# Designing a Helical Binder for the Edge of a Class IV Adenylate Cyclase

## The chemical problem at this site

The target is a class IV adenylate cyclase from Actinomycetes, possibly a single domain of it. Enzymes of this kind make cyclic AMP from ATP.

Target sequence: MEVESKVLLSSDEVDAIVLRLAALGLHLGQQETQRDVYYKERGFRENVQGPGSYLVRLRYKESGTILNMKRLTESDGTWEENETRVDDGQIVEEIVRAIGAEKAVTVTKVRRQCLRDDLEIIIDEVEGMGIFLELAIETVDEPEKARDRINLFLAELEIDPSRIELRGYPTILLEQQGVRFSVK

The site is built mainly on one target helix, where A16, V18, L19, A22 and A23 offer a nonpolar surface. Charge and polarity surround it: D12 and D15 are acidic, R20 and R112 are basic, and the loop from H27 to Q30 adds an aromatic ring and an amide. A binder must therefore bury greasy side chains against a narrow stripe while answering charges of both signs at its margins.

The starting design is an 89-residue minibinder made of helices.

Starting design: GELEQYEEYVDKALLLAQLLMRNSNKKKRGEPSVPDDIANAVLDKLEEFINEAEAAKEKAKGGPDPAKFEELTGQLEEAQAKFRELKAQ

In silico complex, binder last:
């Protein structure tokens, strides 16, 4: 299970955040361009997204192509997630369309990241959306502790946790396009 | 390999040099900037990366991609010039 938080940074904050990370000995790695192509079930623009809704992602990057699928299984926002590397993302996209899915959005971003123990620290420059700080921790059964550690690290960066965005990039874009998601 | 290690240190040095220079310019204009102790800590890290890049440069010399090596060397020179300017302040 991944616990994550995103914060949209203003143009004035980006340099300061990177400088503060560097002062802590945390140095962002090489940039990586990720082009994420998202597919959803037929009719997703007309229907409220609830149990049974899915999101298929083809992530194209220099190191390879990854197929990911999330499916909402409960009205409380519980997701089943499956992910694998694929040799040919274009053929997978053809398969996904053939079984009835529709292309929803594309998210292209340049990502740099570093690691402090198990805390992933990510700066994403997302086309058309801005620059985000993402903090993430993989946990099996301690999501509250992971969230507390993320909030503590935000405090080290002088970022108020009230600014946290919990939605993924595709959800933000889809809601901007009028796609409706269940209340939680 | 040796060229990738050189690139890593050059990229880190250039990023910090550019950020510190922009921060210094913001401070001169009275715009929000990081506190001096943060900037000074980062300047020390920049010097470390420049030194590591110089060592990696010697090991990467004569490798299979001279065009990339020359590109990285130009970037290192840019970082060094900014470092000298920042130290002079």
């Amino acid at each position: 299970m991944e616990v994550e938080s995103k914060v949209l940074l203003s143009s004035d904050e980006v340099d300061a955040i990177v400088l503060r990370l560097a002062a802590l000995g945390l140095h962002l790695g090489q940039q990586e361009t990720q082009r994420d192509v998202y597919y959803k079930e037929r009719g997703f623009r007309e229907n409220v997204q609830g149990p049974g809704s899915y999101l298929v992602r083809l992530r194209y990057k220099e190191s390879g192509t990854i197929l990911n699928m999330k499916r909402l299984t409960e009205s409380d926002g519980t997701w089943e997630e499956n992910e694998t590397r694929v040799d040919d993302g274009q053929i997978v996209e053809e398969i996904v369309r053939a079984i009835g899915a529709e292309k929803a959005v594309t998210v292209t971003k340049v990502r740099r990241q570093c690691l402090r123990d198990d805390l992933e620290i990510i700066i994403d420059e997302v086309e058309g959306m801005g620059i985000f700080l993402e903090l993430a921790i993989e946990t099996v059964d301690e999501p509250e502790k992971a969230r507390d550690r993320i909030n503590l690290f935000l405090a080290e960066l002088e970022i108020d946790p009230s600014r946290i965005e919990l939605r993924g990039y595709p959800t933000i874009l889809l809601e901007q396009q009028g796609v409706r998601f269940s209340v939680k | 390999g040796e060229l990738e290690q050189y690139e890593e240190y050059v990229d880190k040095a250039l990023l910090l040099a550019q950020l510190l220079m922009r921060n210094s310019n913001k401070k001169k204009r009275g715009e929000p900037s990081v506190p001096d102790d943060i900037a000074n800590a980062v300047l020390d890290k920049l010097e470390e990366f420049i030194n590591e890049a110089e060592a990696a440069k010697e090991k990467a010399k004569g490798g299979p991609d001279p065009a990339k090596f020359e590109e990285l060397t130009g970037q290192l020179e840019e970082a060094q010039a900014k470092f000298r300017e920042l130290k002079a302040q």

Its helix 1 lays L19 and L20 against the target's L19, pairs R22 with D15, and reaches Q30 through D11. V34, in the loop after helix 1, covers the target's A16 and L19. On helix 2, I38, A41 and V42 meet the alanines and R20, while K45 and F49 lie against H27.

Nothing here has been measured in a laboratory: the structures are models, and each effect is judged by how a structure prediction model rates the interface.

## L15K

Binder residue L15, on helix 1, makes only marginal contact with the target's V18 and R112. This candidate replaces it with lysine, exchanging a nonpolar side chain for a positively charged one. The change is computed to be unfavorable, and the starting design stands. K15 has no lasting contact with the target, and D11, K12 and K45 lose their contacts with Q30 and H27. A likely reason is that a positive charge is poorly placed close to R112, which carries the same charge.

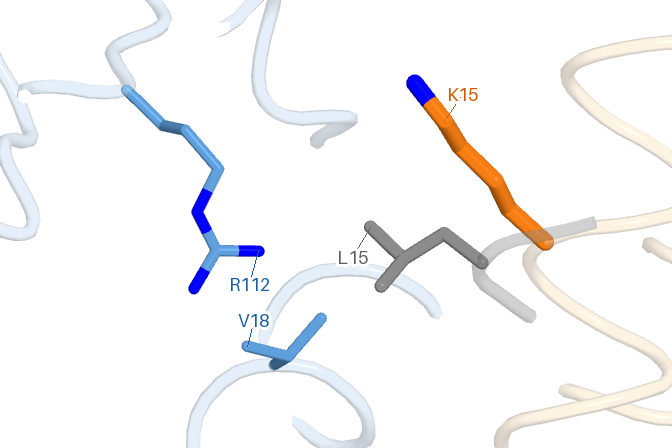
Close-up of L15K, with the old side chain in gray, the new one in orange and target residues V18 and R112 in blue. Dashes in these pictures mark polar contacts in a single prediction; a bond that most other predictions lack is treated as absent in the text.

## P35A

P35 sits in the loop between helices 1 and 2, where it just grazes the target's R20. The change to alanine trims the ring to a methyl group. Predicted affinity is essentially unchanged, so the starting design is kept. A35 has no steady contact with the target, which suggests that the proline's slight touch on R20 contributes little.

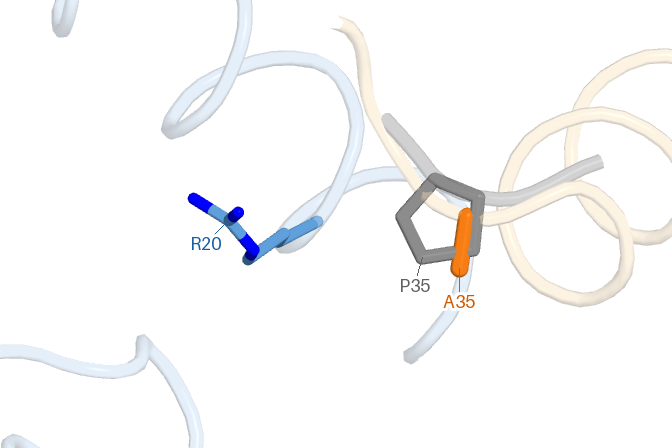
Close-up of P35A, with target residue R20.

## L15F

The next candidate returns to L15, the helix 1 residue lightly touching the target's V18 and R112, and installs phenylalanine, which is larger and aromatic but still nonpolar. In silico it performs on a par with the starting design, which remains the reference. F15 now packs firmly against V18 and R112, K26 gains a salt bridge with D15, and K12 lets go of H27. The added contacts bring no predicted gain, and the model does not show why.

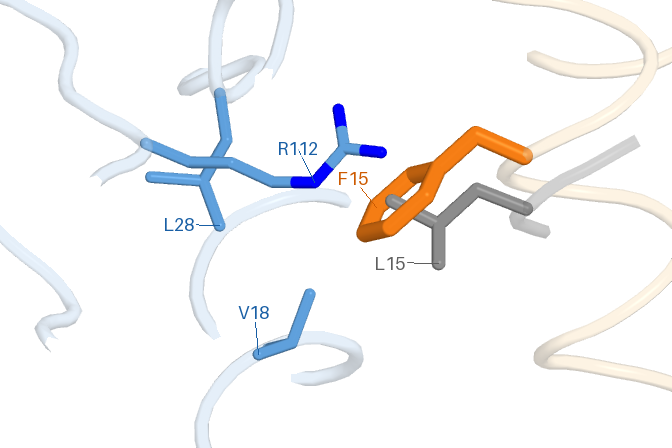
Close-up of L15F, with target residues V18, L28 and R112.

## R22H

R22, further along helix 1, forms a salt bridge with the target's D15. Histidine is shorter and mostly uncharged at neutral pH. The modelled interaction becomes neither clearly stronger nor clearly weaker, and the change is not carried forward. H22 only skims D15, and the contacts of D11, K12 and K45 with Q30 and H27 disappear. The lost salt bridge fits histidine's weaker charge, yet the prediction registers no clear penalty.

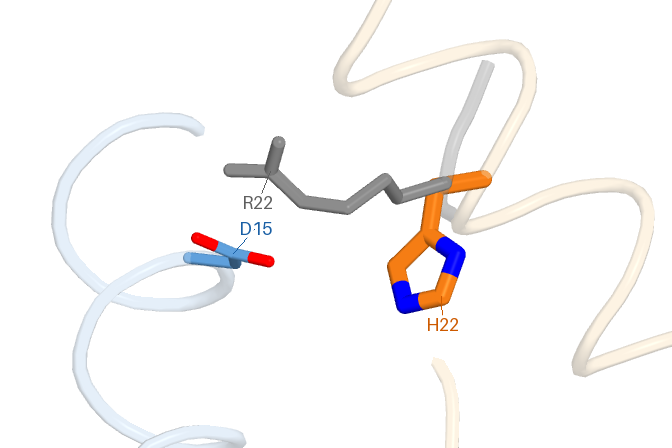
Close-up of R22H, with target residue D15.

## E8A

E8 lies near the start of helix 1, at the rim of the interface, in faint contact with the target's Q30. Alanine removes its negative charge and most of its length. The effect is computed to be neutral, leaving the starting design in place. A8 no longer reaches the target, so the glutamate's weak contact with Q30 probably matters little.

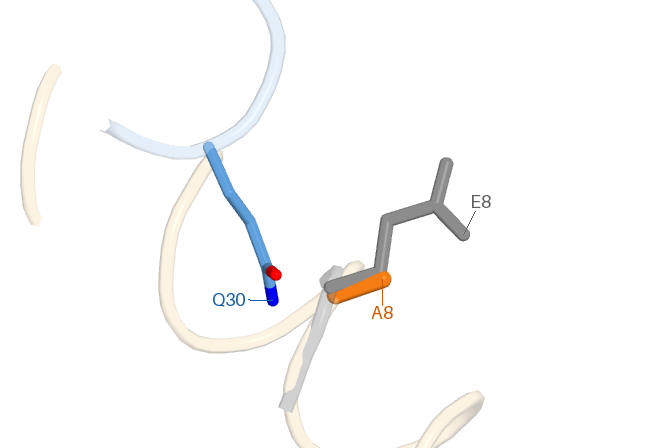
Close-up of E8A, with target residue Q30.

## L16W

L16 faces the target from helix 1 and lightly touches A22. Tryptophan keeps the position nonpolar but adds a bulky double ring. The candidate underperforms in silico by a wide margin, and the change is dropped. W16 actually touches more of the target, packing against both A22 and H27. The probable cost is size: a large ring is hard to fit where the neighboring target side chain is a small alanine.

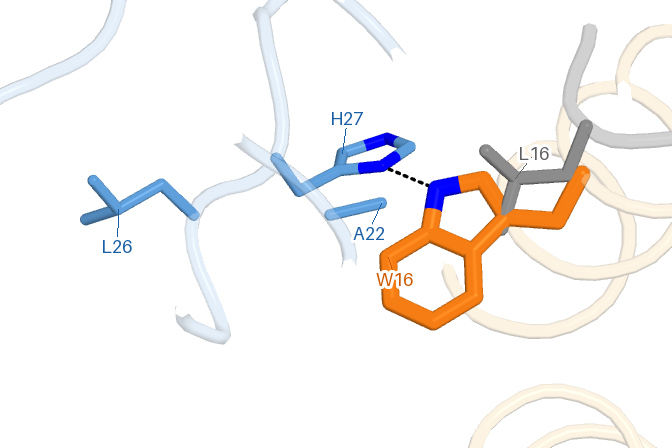
Close-up of L16W, with target residues A22, L26 and H27.

## R22K

Here R22, the partner of the target's D15, becomes lysine, which keeps the positive charge on a slimmer end group. The change is predicted to improve binding, and R22K becomes the best design so far. K22 maintains the salt bridge with D15, and K26 gains one with D12. The contacts of D11, K12 and K45 with Q30 and H27 are lost, as they are in R22H, so they do not separate the two candidates. The likelier distinction is that lysine keeps a full positive charge facing this acidic edge.

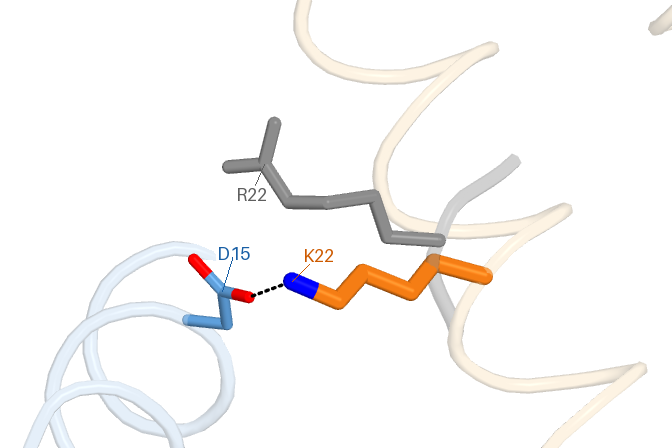
Close-up of R22K, with target residue D15.

## K45I

With K22 in place, attention moves to K45 on helix 2, which sits loosely beside the target's A22, A23 and G25. Isoleucine swaps its charged chain for a branched, nonpolar one. The modelled interaction gets weaker, and the best design so far is retained. I45 is just as loosely placed, near A22, A23 and H27, while neighboring A41 loses its packing on A23. These small shifts do not fully explain the decline.

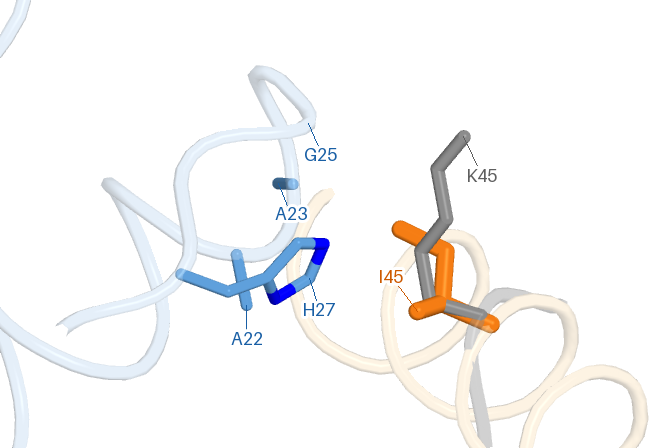
Close-up of K45I, with target residues A22, A23, G25 and H27.

## V42L

V42 is central to the helix 2 contact, packing on the target's L19, A22 and A23. Leucine is equally nonpolar but one carbon larger. Predicted affinity falls steeply, and valine stays. The model no longer settles on a dependable placement for the binder, so the new contacts cannot be read. Since polarity is unchanged, the extra bulk or different shape is the plausible culprit.

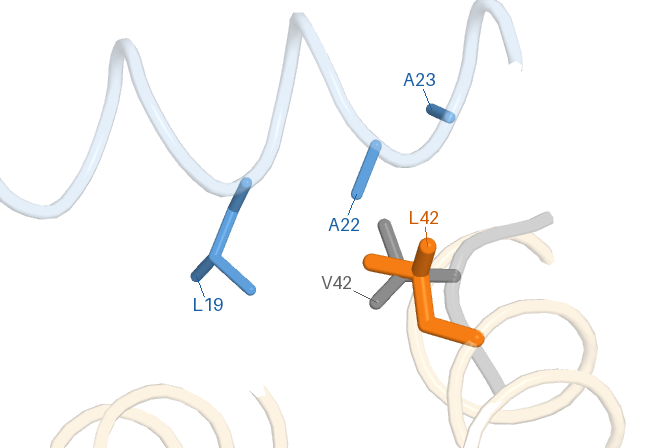
Close-up of V42L, with target residues L19, A22 and A23.

## I38V

I38, near the beginning of helix 2, packs on the target's R20 and A23. Valine shortens this side chain by one carbon and leaves it branched and nonpolar. The change makes no clear difference to predicted binding, and isoleucine is kept. V38 still packs on R20 but no longer on A23, as expected of a shorter side chain, and that loss appears to be tolerated.

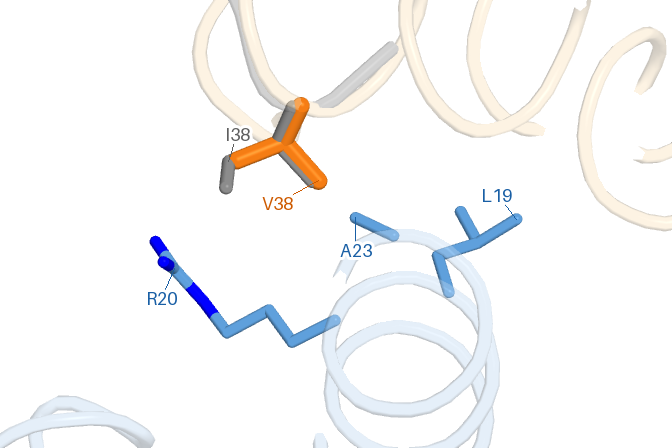
Close-up of I38V, with target residues L19, R20 and A23.

## V34D

V34, in the loop between the first two helices, covers the target's A16 and L19. Aspartate is similar in size but negatively charged. The change is predicted to impair binding severely, and it is rejected. No trustworthy docked arrangement emerges, so there are no new contacts to interpret. The simplest inference is that a charge is costly where the target presents an alanine and a leucine.

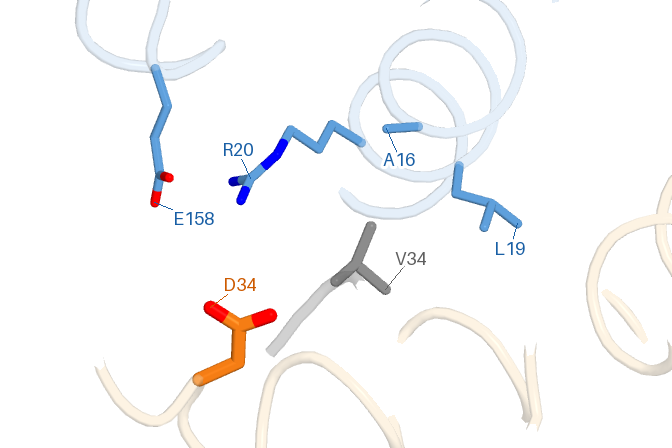
Close-up of V34D, laid onto the earlier design's pose, with target residues A16, L19, R20 and E158.

## L19A

The binder's own L19, in the middle of helix 1, packs on D15, V18 and L19 of the target. Alanine cuts it back to a single methyl group. This candidate outperforms its parent in silico, and L19A joins R22K in the best design so far. A19 still packs on the same three target residues. Elsewhere, E7 and D11 now pack on Q30, and D11 forms a salt bridge with R112, while K22 and K26 lose their salt bridges with D15 and D12 and I38 leaves A23. A smaller side chain may let helix 1 sit in a way that favors the contacts of E7 and D11.

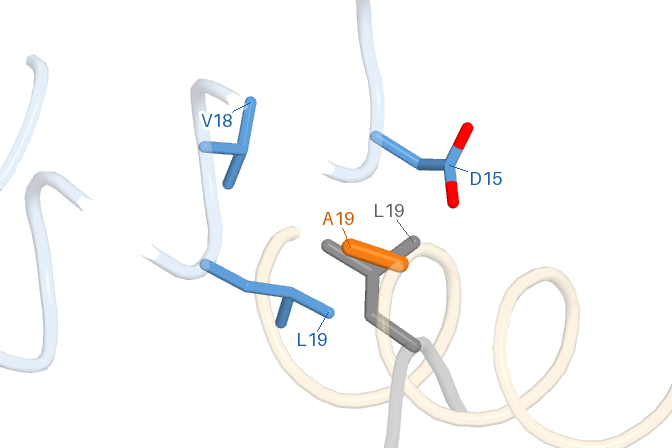
Close-up of L19A, with target residues D15, V18 and L19.

## N23Y

N23, one turn after A19 on helix 1, packs on the target's L19. Tyrosine brings a large aromatic ring in place of a small amide. Predicted binding holds level, and asparagine stays. Y23 packs on L19 as before. K22 and K26 regain salt bridges with D15 and D12, and V34 reaches R20, but K26 gives up its hydrogen bond to the backbone of D12. Why these additions yield no advantage is not evident from the contacts.

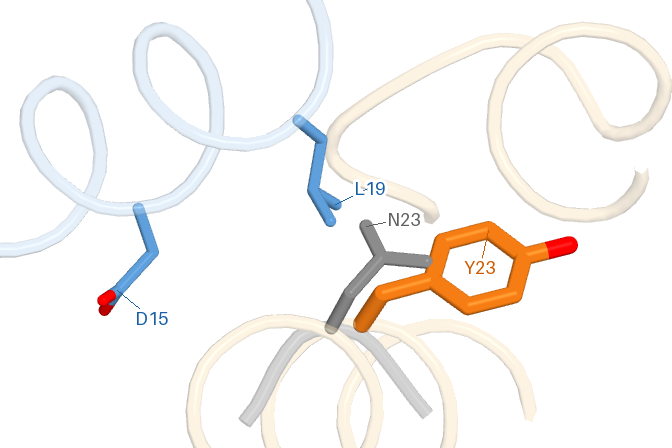
Close-up of N23Y, with target residues D15 and L19.

## A19I

This candidate revisits position 19, where the binder's alanine packs on the target's D15, V18 and L19. Isoleucine restores a large nonpolar side chain, now branched. It is computed to be highly unfavorable, so A19 remains. I19 touches the same three residues, and the salt bridges of K22 with D15 and K26 with D12 return, as does I38's packing on A23. What vanishes is the contact of E7 and D11 with Q30 and the salt bridge from D11 to R112. Bulk at this position again seems to be the problem.

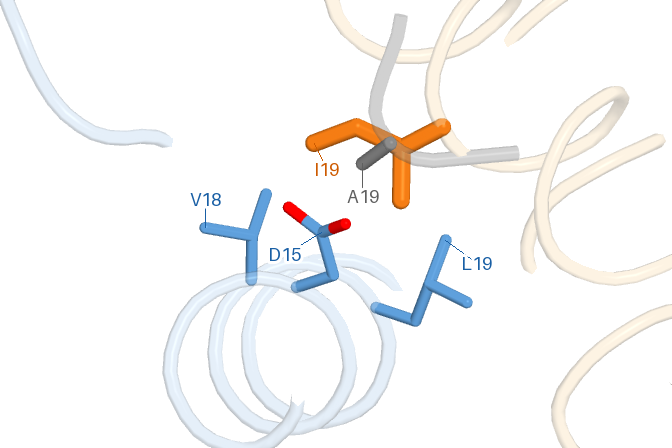
Close-up of A19I, with target residues D15, V18 and L19.

## D11Y

In the best design so far, D11 on helix 1 packs on the target's Q30 and forms a salt bridge with R112. Tyrosine gives up the negative charge for an aromatic ring with a hydroxyl. The candidate underperforms in silico, and aspartate is kept. Y11 packs on G29 and Q30 and hydrogen-bonds to the backbone of G29, and K22 regains its salt bridge with D15. However, L15 loses its packing on L28 and R112, and A19 moves off D15. The loss of a negative charge opposite R112 is a reasonable explanation.

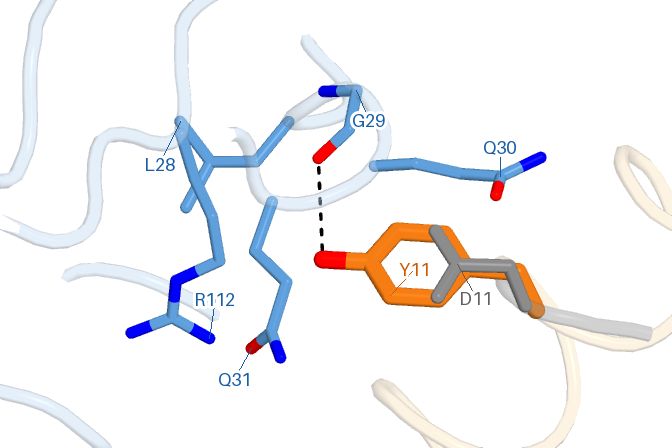
Close-up of D11Y, with target residues L28, G29, Q30, Q31 and R112.

## P35N

P35, the loop residue that slightly touches the target's R20, is changed again, this time to polar asparagine. Predicted affinity neither rises nor falls appreciably, and proline is retained. N35 has no stable contact with the target, while I38 trades its packing on R20 for packing on A23. As with P35A, the position seems too peripheral for its side chain to count for much.

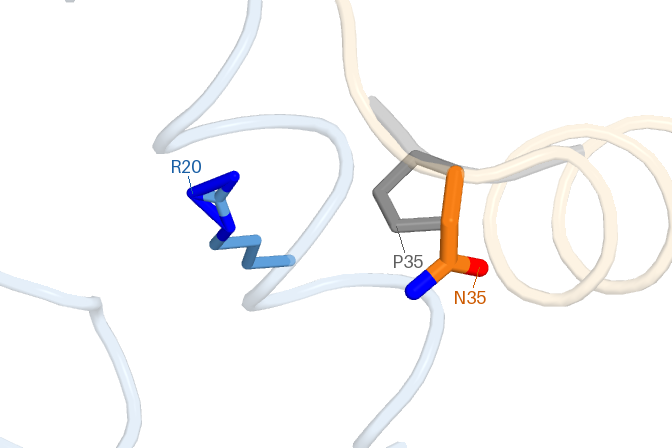
Close-up of P35N, with target residue R20.

## K82L

K82 is on helix 3, away from the interface, and touches nothing on the target. Leucine replaces its charge with a nonpolar side chain. The modelled interaction is effectively unaltered, and lysine stays. L82 does not reach the target either, which is consistent with the neutral result.

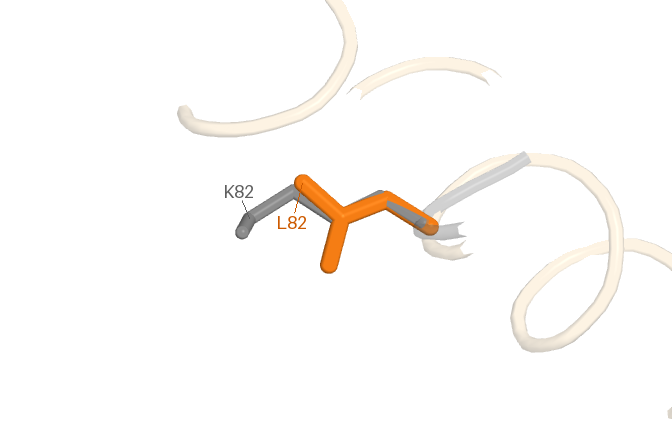
Close-up of K82L, where no target residue is close enough to be drawn.

## V34L

The last candidate returns to V34, the loop residue packed on the target's A16 and L19, and makes it leucine, nonpolar but larger. Predicted affinity drops sharply, and valine remains. L34 packs on L19 and R20 instead, leaving A16. K22 regains its salt bridge with D15, but K26 loses its hydrogen bond to the backbone of D12, and I38 loses its packing on both L19 and R20. The larger side chain probably fits poorly beside A16.

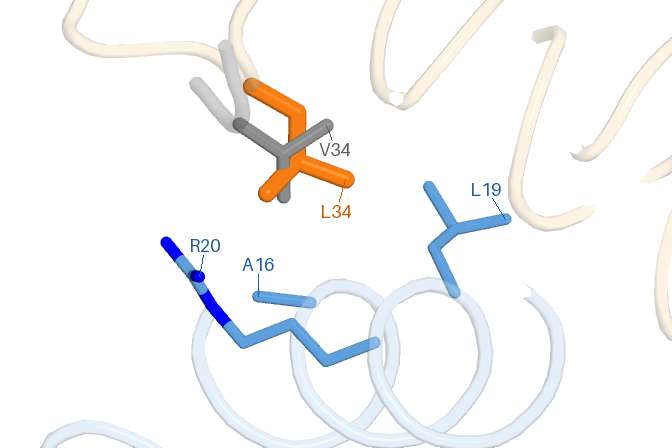
Close-up of V34L, with target residues A16, L19 and R20.

## The final design

The best design overall carries two changes, R22K and L19A, and its predicted improvement over the starting design is large.

Final design: GELEQYEEYVDKALLLAQALMKNSNKKKRGEPSVPDDIANAVLDKLEEFINEAEAAKEKAKGGPDPAKFEELTGQLEEAQAKFRELKAQ

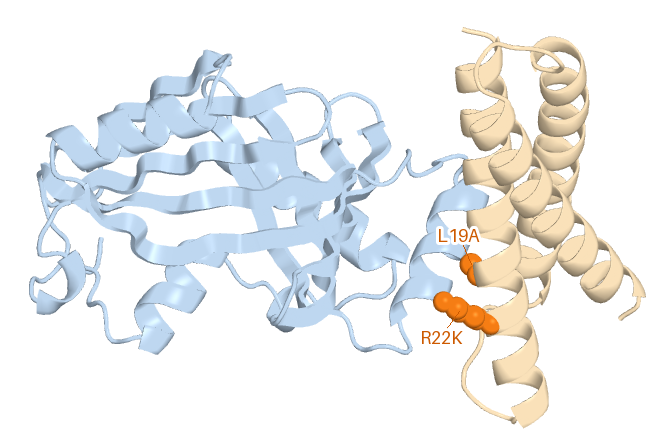
The whole final complex, with the target in pale blue, the binder in pale orange and the side chains that differ from the start as orange spheres.

## What this target wants from a binder

The predictions favor a compact, nonpolar center. V34 and V42 are its most exacting positions: leucine is strongly disfavored at both, as is aspartate at 34. Position 19 favors alanine over leucine or isoleucine, so more grease is not better against D15, V18 and L19 of the target. Position 16 tolerates leucine but not tryptophan. Position 38 is more forgiving, accepting isoleucine or valine.

Around that center, charge should match the target's. Lysine is preferred at 22, beside D15, although in the final model it only packs there and K26 makes the salt bridge. Aspartate suits position 11, near Q30 and R112, better than tyrosine does. Position 15 should stay nonpolar, with leucine and phenylalanine equivalent and lysine worse. Lysine is also favored over isoleucine at 45, for reasons the contacts leave unclear.

Positions 8, 23, 35 and 82 respond little to the changes tried, so they offer freedom rather than affinity. What to avoid is extra bulk against the target's alanines, charge within the nonpolar center, and positive charge near R112. Counting contacts is a poor guide: the tryptophan at 16 and the isoleucine at 19 both touch the target well, yet both are predicted to weaken binding.